# Fitting a minibinder to a glutaredoxin domain

A surface that puts positive charges beside oily side chains poses two chemical problems at once. A binder has to cover the hydrophobic patch while leaving the neighboring lysines and arginine with either water or a polar partner. The site in this run, a largely helical face of a glutaredoxin domain-containing protein from Caudoviricetes, presented that mixture.

Target sequence: MVKVYSKYNCKNCKQVKRLLKFSEIDYVEINVEDNEEAFKYVKEELGFSNLPVIVAQDVEPFEFNSIKVNEFVKSHAHG

Starting minibinder, 94 residues: QSSREAFERLRRLFERAERAVDRAGASRDEADDVFNDLGFEVMRAPLTLREKAELFDFMGRRIARRYASPEEFAENMFAFLVLARFVSRELAAQ

A model of the two together, with the target as the first chain:
Amino acid sequence: MVKVYSKYNCKNCKQVKRLLKFSEIDYVEINVEDNEEAFKYVKEELGFSNLPVIVAQDVEPFEFNSIKVNEFVKSHAHG
Amino acid sequence: QSSREAFERLRRLFERAERAVDRAGASRDEADDVFNDLGFEVMRAPLTLREKAELFDFMGRRIARRYASPEEFAENMFAFLVLARFVSRELAAQ
Repeated sequence: MVKVYSKYNCKNCKQVKRLLKFSEIDYVEINVEDNEEAFKYVKEELGFSNLPVIVAQDVEPFEFNSIKVNEFVKSHAHG
Repeated sequence: QSSREAFERLRRLFERAERAVDRAGASRDEADDVFNDLGFEVMRAPLTLREKAELFDFMGRRIARRYASPEEFAENMFAFLVLARFVSRELAAQ
């Protein structure tokens, strides 16, 4: 299960979603502007400010970092 | 023939997109969206891996000129670069 925490009008969120879809990595998008509990989780529990945030079972949660996104996609790509 | 036709169509499409974003006075984000979308179009097109690599090289060199530094280009166009690197690695594996 891959969760992508996003917001509206977010360039990096859009690009990460495109990469996940192209790589056939299934994910659930959670917009923090529409979900107070998700916003608190990302900001207060994880301590992150930069979207998107990726949460998955087999990696430490991470906020947007292009290197980490690239490594995540490579390790989870189908095939 | 048909892959070469798709190649030339996408090359011309990119050139038209360059002119269109400049004429419209597009913001950096709007231009980046257009160019990243074209990267995905290249991936979906009926092209050989070598032709995809050639298009990414062509497009990348021209897009990079829009940025003050290679670091700024890499940050703003990371999806495009991930696709380009994927093609390069697949080609090398043949």

Initially, the binder's helix 2 paired aspartates with the target's K11, K14 and R18, while helix 5 lay against a patch that included the target's L19, F22 and F64. Each trial changed the current lead, meaning the best binder up to that point. All structures and binding effects here are computed estimates that experiments would have to confirm.

## Trial 1: F40Y

With F40Y introduced, the predicted verdict for binding was essentially no change. Binder F40, on helix 2, had rested against the target's R18, L19 and F22, whereas tyrosine found no lasting partner. New backbone hydrogen bonds from binder F78 and A79 to target Q15 may have compensated. The change was not kept.

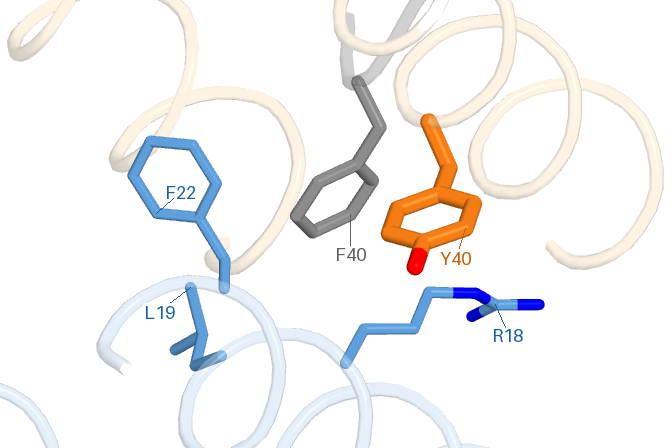
F40Y, with the old side chain in gray, the new one in orange, and target R18, L19 and F22 in blue. Throughout, dashed lines are the polar contacts of just the one model drawn; the text follows the consensus of the predictions, so the two can differ.

## Trial 2: F78Y

The computed outcome of F78Y was a complex of about the same stability. On helix 5, binder F78 had touched the target's Q15, V16, L19, F64 and S66. Tyrosine gave up target V16 and F64 but reached V69 and formed hydrogen bonds, including to N70 and the S66 backbone. The trade was apparently even, and the starting design stayed.

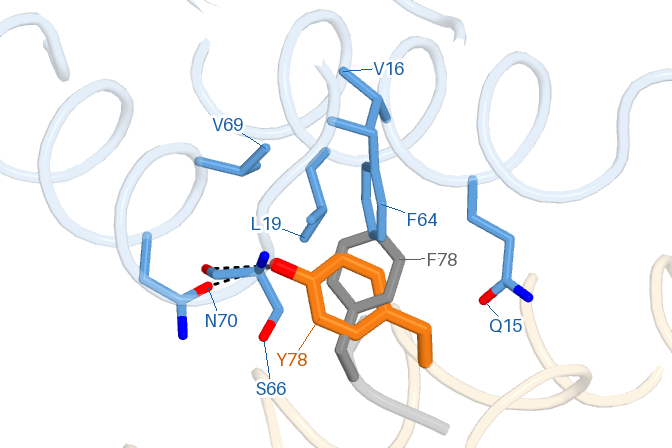
F78Y among target Q15, V16, L19, F64, S66, V69 and N70.

## Trial 3: N76D, F78Q and L83G

Together, N76D, F78Q and L83G yielded a binder predicted to grip less firmly than the current lead. Binder N76, on helix 4, had hydrogen-bonded to target K11, and L83, on helix 5, had touched target F22. The variant could not be placed reliably. Losing two hydrophobic side chains was a plausible cause, though no change was tested alone.

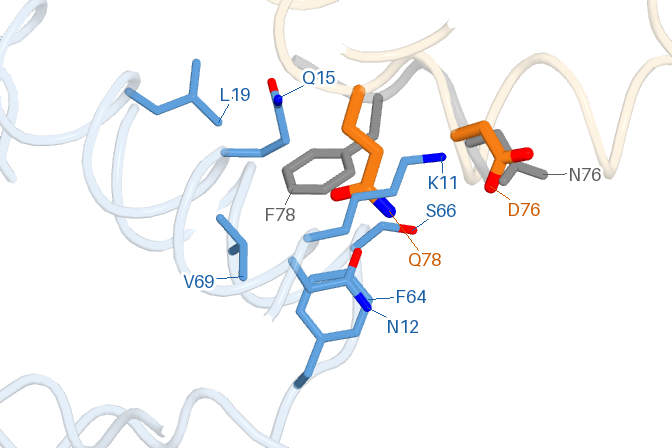
F78Q and N76D laid onto the earlier design's pose, near target K11, Q15, L19 and F64.

## Trial 4: D32P and F40A

Once D32P and F40A were introduced, the modelled verdict was impaired binding, with no dependable pose. Binder D32 had formed a salt bridge with target K11. Proline removed that charge and may have distorted helix 2, while alanine removed the ring that had covered target R18, L19 and F22.

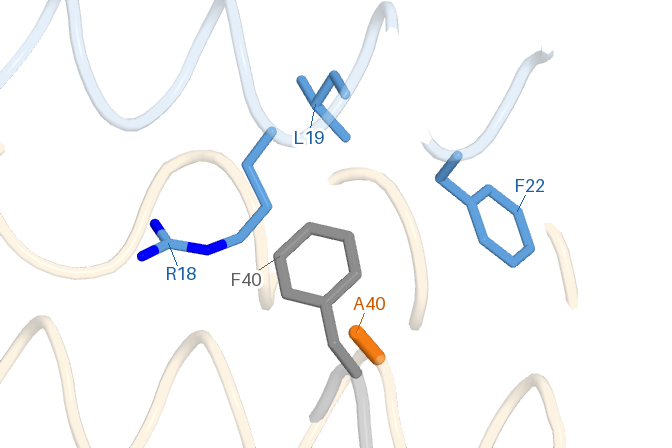
F40A beside target R18, L19 and F22.

## Trial 5: N36Q

The predicted outcome of N36Q was a more stable complex. On helix 2, the binder's asparagine had simply touched target Q15. Glutamine, longer by a methylene, kept that contact and added a hydrogen bond to it, probably thanks to the extra reach. Binder F78 also picked up target N12. This variant became the current lead.

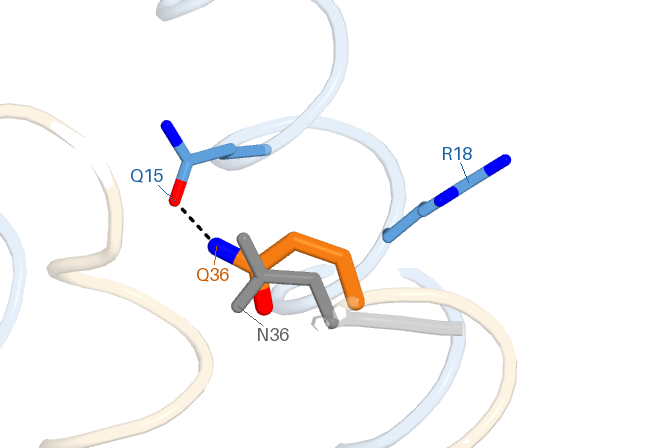
N36Q beside target Q15 and R18.

## Trial 6: F40Y and F86M

F40Y with F86M yielded a binder expected to hold the target more firmly. Binder Y40 kept contact with target R18 and F22 and hydrogen-bonded to the L19 backbone. On helix 5, where F86 had lacked a consistent partner, methionine grazed target L19, F22, S23 and V73. Some packing against target Q15 and L19 was lost elsewhere.

Because F40Y alone had been neutral, the flexible methionine or the combination probably mattered. Both changes were carried forward.

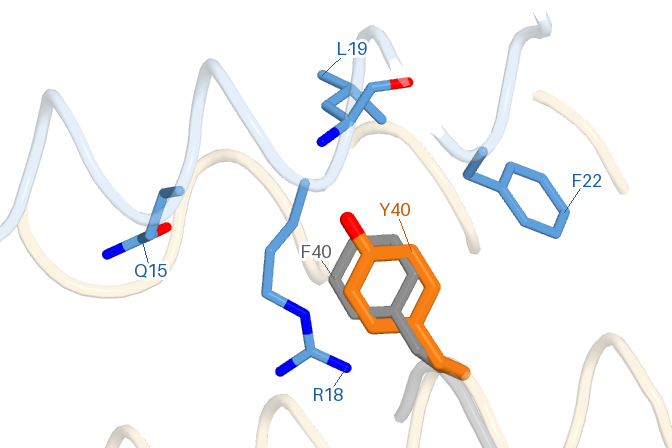
F40Y near target Q15, R18, L19 and F22.

## Trial 7: D37E, M43V and Y67F

With D37E, M43V and Y67F in place, the computed verdict was severe impairment. On the binder's helix 2, E37 preserved the salt bridge to target R18, and V43 still met target F22. Binder loop residue 67 lost its faint contact with target K11, and Y40 lost its hold on target R18 and the L19 backbone. These shifts did not clearly explain so large a drop.

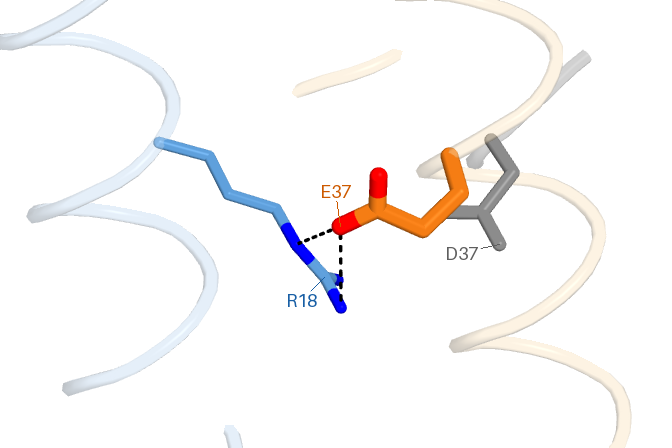
D37E beside target R18.

## Trial 8: N76M and F78I

The modelled outcome of N76M and F78I was a much less stable complex, with no trustworthy arrangement. Methionine could not replace the hydrogen bond from binder N76 to target K11, and isoleucine reshaped the contact with target V16, F64 and V69. Either could have been responsible.

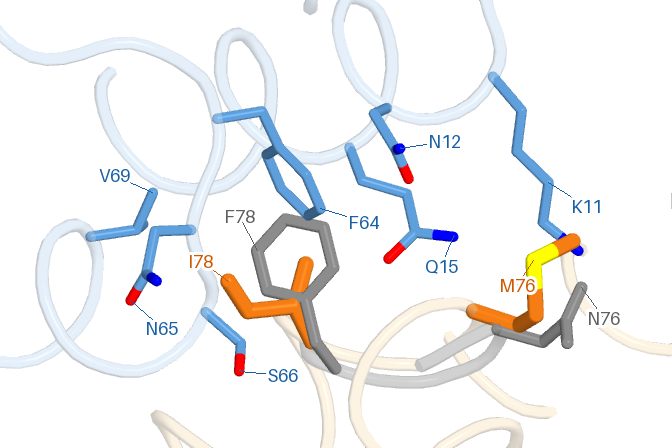
F78I and N76M near target K11, Q15, F64 and V69.

## Trial 9: D37R and F78L

D37R and F78L produced a binder predicted to grip far less firmly, and its position on the target was uncertain. Arginine put a positive charge where binder D37 had paired with target R18, so repulsion was a reasonable suspect. Its effect could not be separated from that of swapping the F78 ring for leucine.

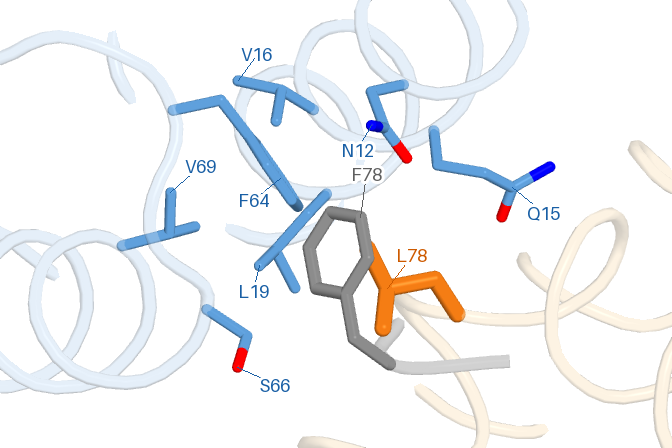
F78L among target N12, Q15, V16, L19, F64, S66 and V69.

## Trial 10: Y40F, A74R and F78V

When Y40F, A74R and F78V were introduced, the predicted verdict was a large improvement. Binder V78 retained only target F64 and V69 from the ring's broad set of neighbors. The restored F40 kept target R18 and F22 without tyrosine's hydrogen bond, and R74, on helix 4, brushed target S66 where alanine had made no regular contact.

Binder D33 and E75 gained hydrogen bonds to target Q15 and S66, respectively, while N76 and A79 lost their backbone bonds to target Q15. The smaller valine may have let the helices settle differently. All three changes entered the current lead.

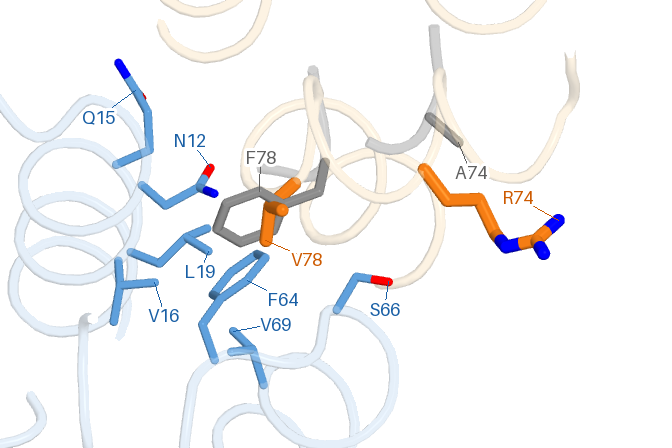
F78V and A74R near target Q15, F64, S66 and V69.

## Trial 11: F40M

The computed outcome of F40M was a strongly destabilized complex with no well-defined pose. Methionine is hydrophobic too, so the result suggested that target R18 and F22 favored a flat, rigid ring, which both phenylalanine and tyrosine offer.

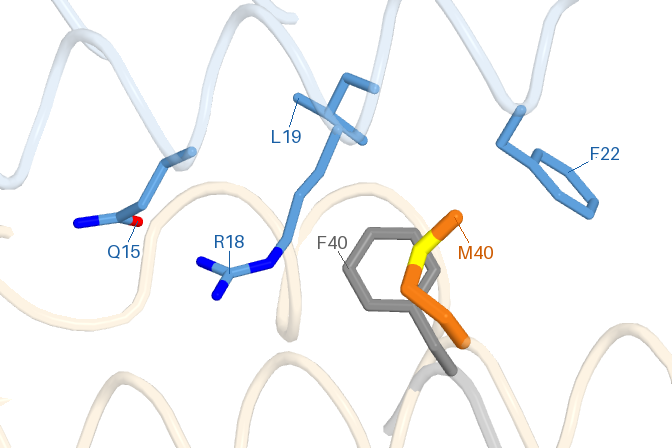
F40M beside target Q15, R18, L19 and F22.

## Trial 12: M86S

M86S yielded a binder expected to hold on much more weakly. In the current lead, M86 lay against target F22, a contact that the short, polar serine lost. Binder R44 also ended up near the like-charged target R18. Lost hydrophobic cover and added repulsion may both have contributed.

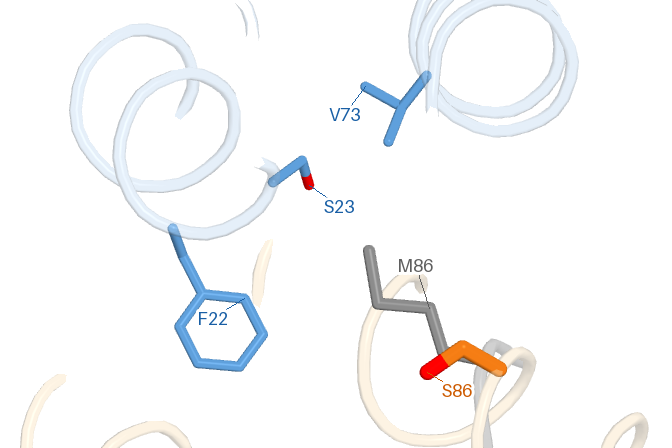
M86S near target F22, S23 and V73.

## Trial 13: D33L

With D33L introduced, the modelled verdict was weaker binding. On helix 2, binder D33 had made a salt bridge to target K14 and a hydrogen bond to Q15. Leucine merely leaned on target K11 and K14. Other binder residues gained hydrogen bonds to target Q15, but these apparently did not make up for the aspartate.

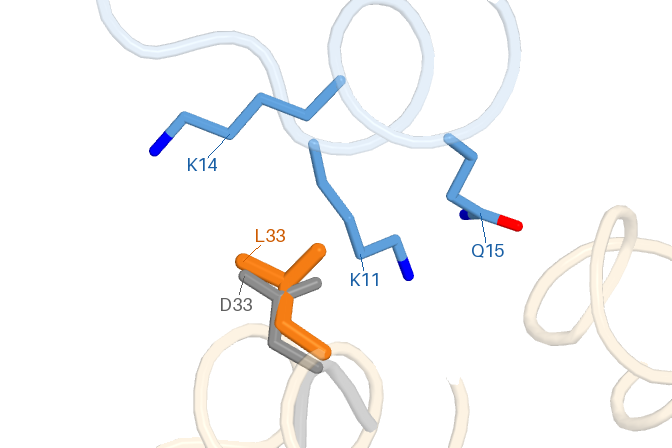
D33L beside target K11, K14 and Q15.

## Trial 14: V78F

The predicted outcome of V78F was a far less stable complex. The ring kept valine's contacts with target F64 and V69 and regained N12, Q15, V16 and S66, while binder A79 lost target Q15. This reversal isolated valine's value in the current lead. Touching more of the target did not mean fitting better, perhaps because the bulk disturbed the seating of helix 5.

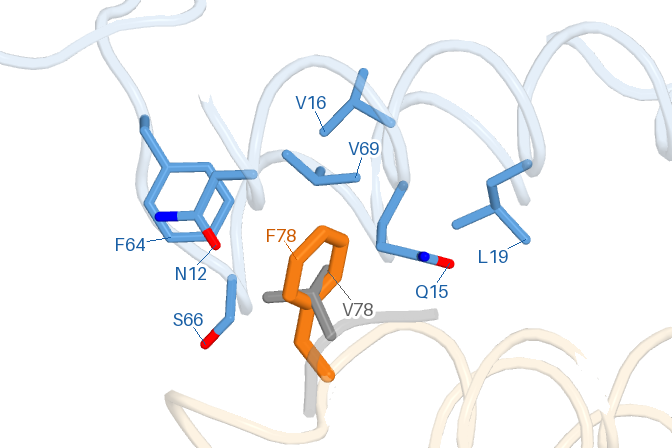
V78F among target N12, Q15, V16, L19, F64, S66 and V69.

## Trial 15: M43Q, E75R and R89Q

M43Q, E75R and R89Q gave a binder with a much looser computed grip and no reliable placement. Binder M43 had touched target F22, E75 on helix 4 had engaged target F64 and S66, and R89 on helix 5 had rested against target K74. Added polarity, a reversed charge and a shortened side chain were all possible causes.

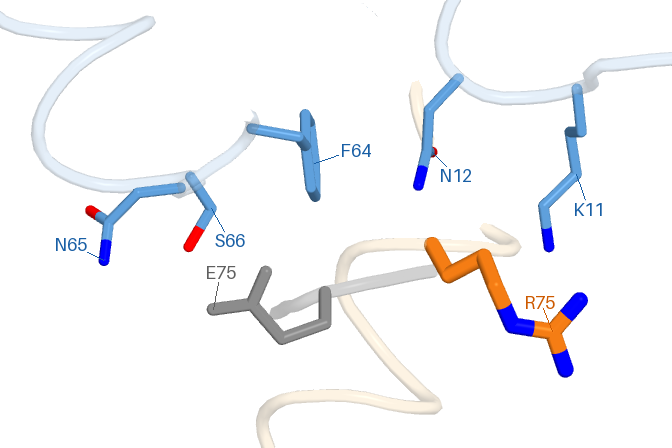
E75R laid onto the earlier design's pose, near target K11, N12, F64, N65 and S66.

## Trial 16: D37L and E75K

After D37L and E75K were introduced, the predicted verdict was a large loss of binding. Leucine still touched target R18 but could not form the salt bridge. Lysine lost glutamate's hydrogen bond to target S66 and only skimmed N12 and F64, while binder M86 left target F22. Removing acids opposite a positive surface probably hurt, though neither change was isolated.

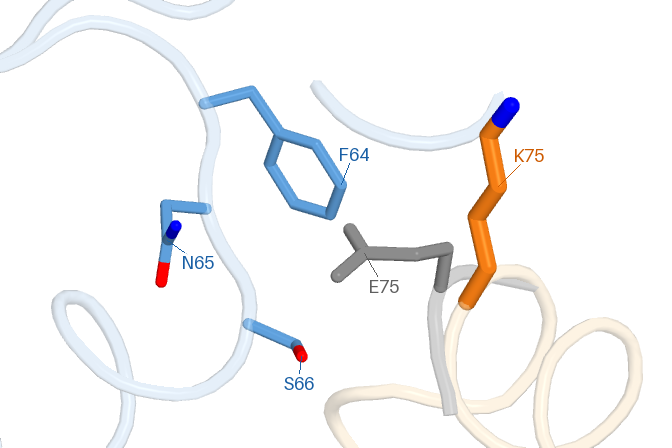
E75K beside target F64, N65 and S66.

## Trial 17: R89W

The modelled outcome of R89W was a greatly destabilized complex. Tryptophan touched target K74 as arginine had, and hydrogen bonds to target Q15 shifted from binder D33 to Q36, N76 and V78. The contacts offered no clear explanation for the loss.

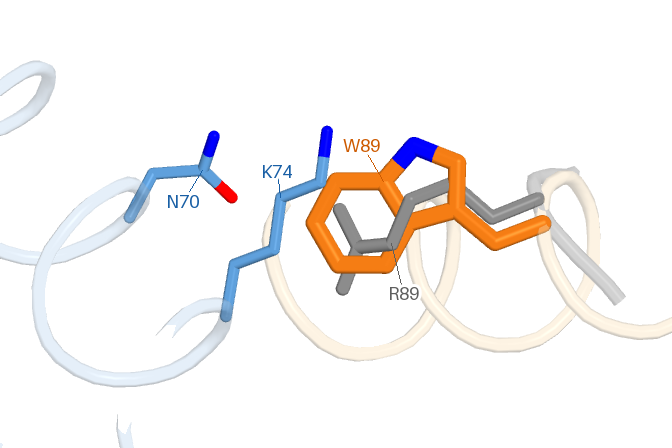
R89W beside target N70 and K74.

## Trial 18: V78G and V82I

V78G with V82I yielded a binder predicted to grip far less firmly, without a credible pose. Glycine removed the side chain facing target F64 and V69 and may have loosened helix 5. Isoleucine added bulk where binder V82 had met target L19, N70 and V73. Their effects could not be told apart.

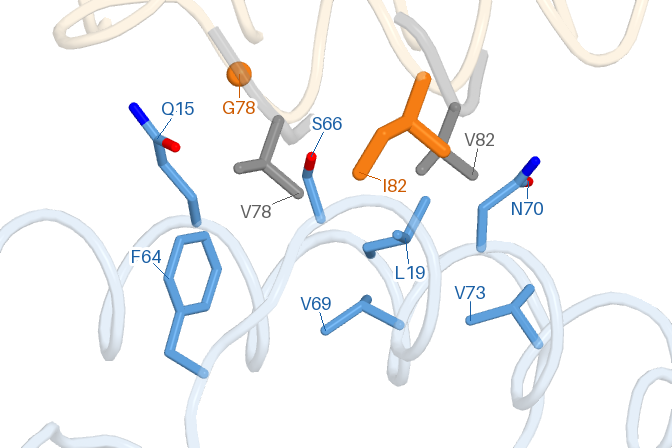
V82I and V78G near target L19, F64, V69, N70 and V73.

## What this target wants from a binder

The best design came from trial 10. It differed from the start by N36Q, A74R, F78V and F86M and was predicted to bind far better, through a confidently modelled interface.

Final sequence: QSSREAFERLRRLFERAERAVDRAGASRDEADDVFQDLGFEVMRAPLTLREKAELFDFMGRRIARRYASPEEFRENMVAFLVLARMVSRELAAQ

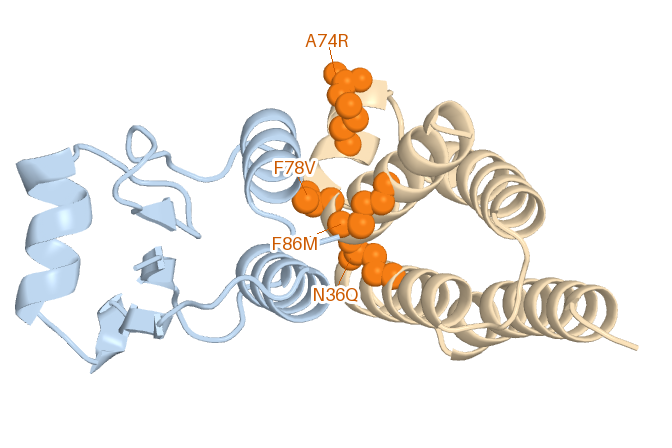
The final complex, with the target in pale blue, the binder in pale orange and the side chains that differ from the start as orange spheres.

The predictions favored an acidic helix 2, with binder D29 and D32 facing target K11, D33 facing K14, and D37 facing R18. Around these, binder Q36 met target Q15, and binder E75 and N76 hydrogen-bonded to target S66 and K11, respectively.

At the hydrophobic patch, they favored an aromatic ring at binder position 40, joined around target F22 by binder M43, L83 and M86. Compact valine at binder position 78 suited target F64 and V69, while binder A79 and V82 covered target L19.

The clearest things to avoid in the final binder were leucine at 33, methionine at 40, phenylalanine at 78, serine at 86 and tryptophan at 89. Replacing binder D37, E75 or N76 also went with weaker predicted binding, although that evidence came only from combined changes.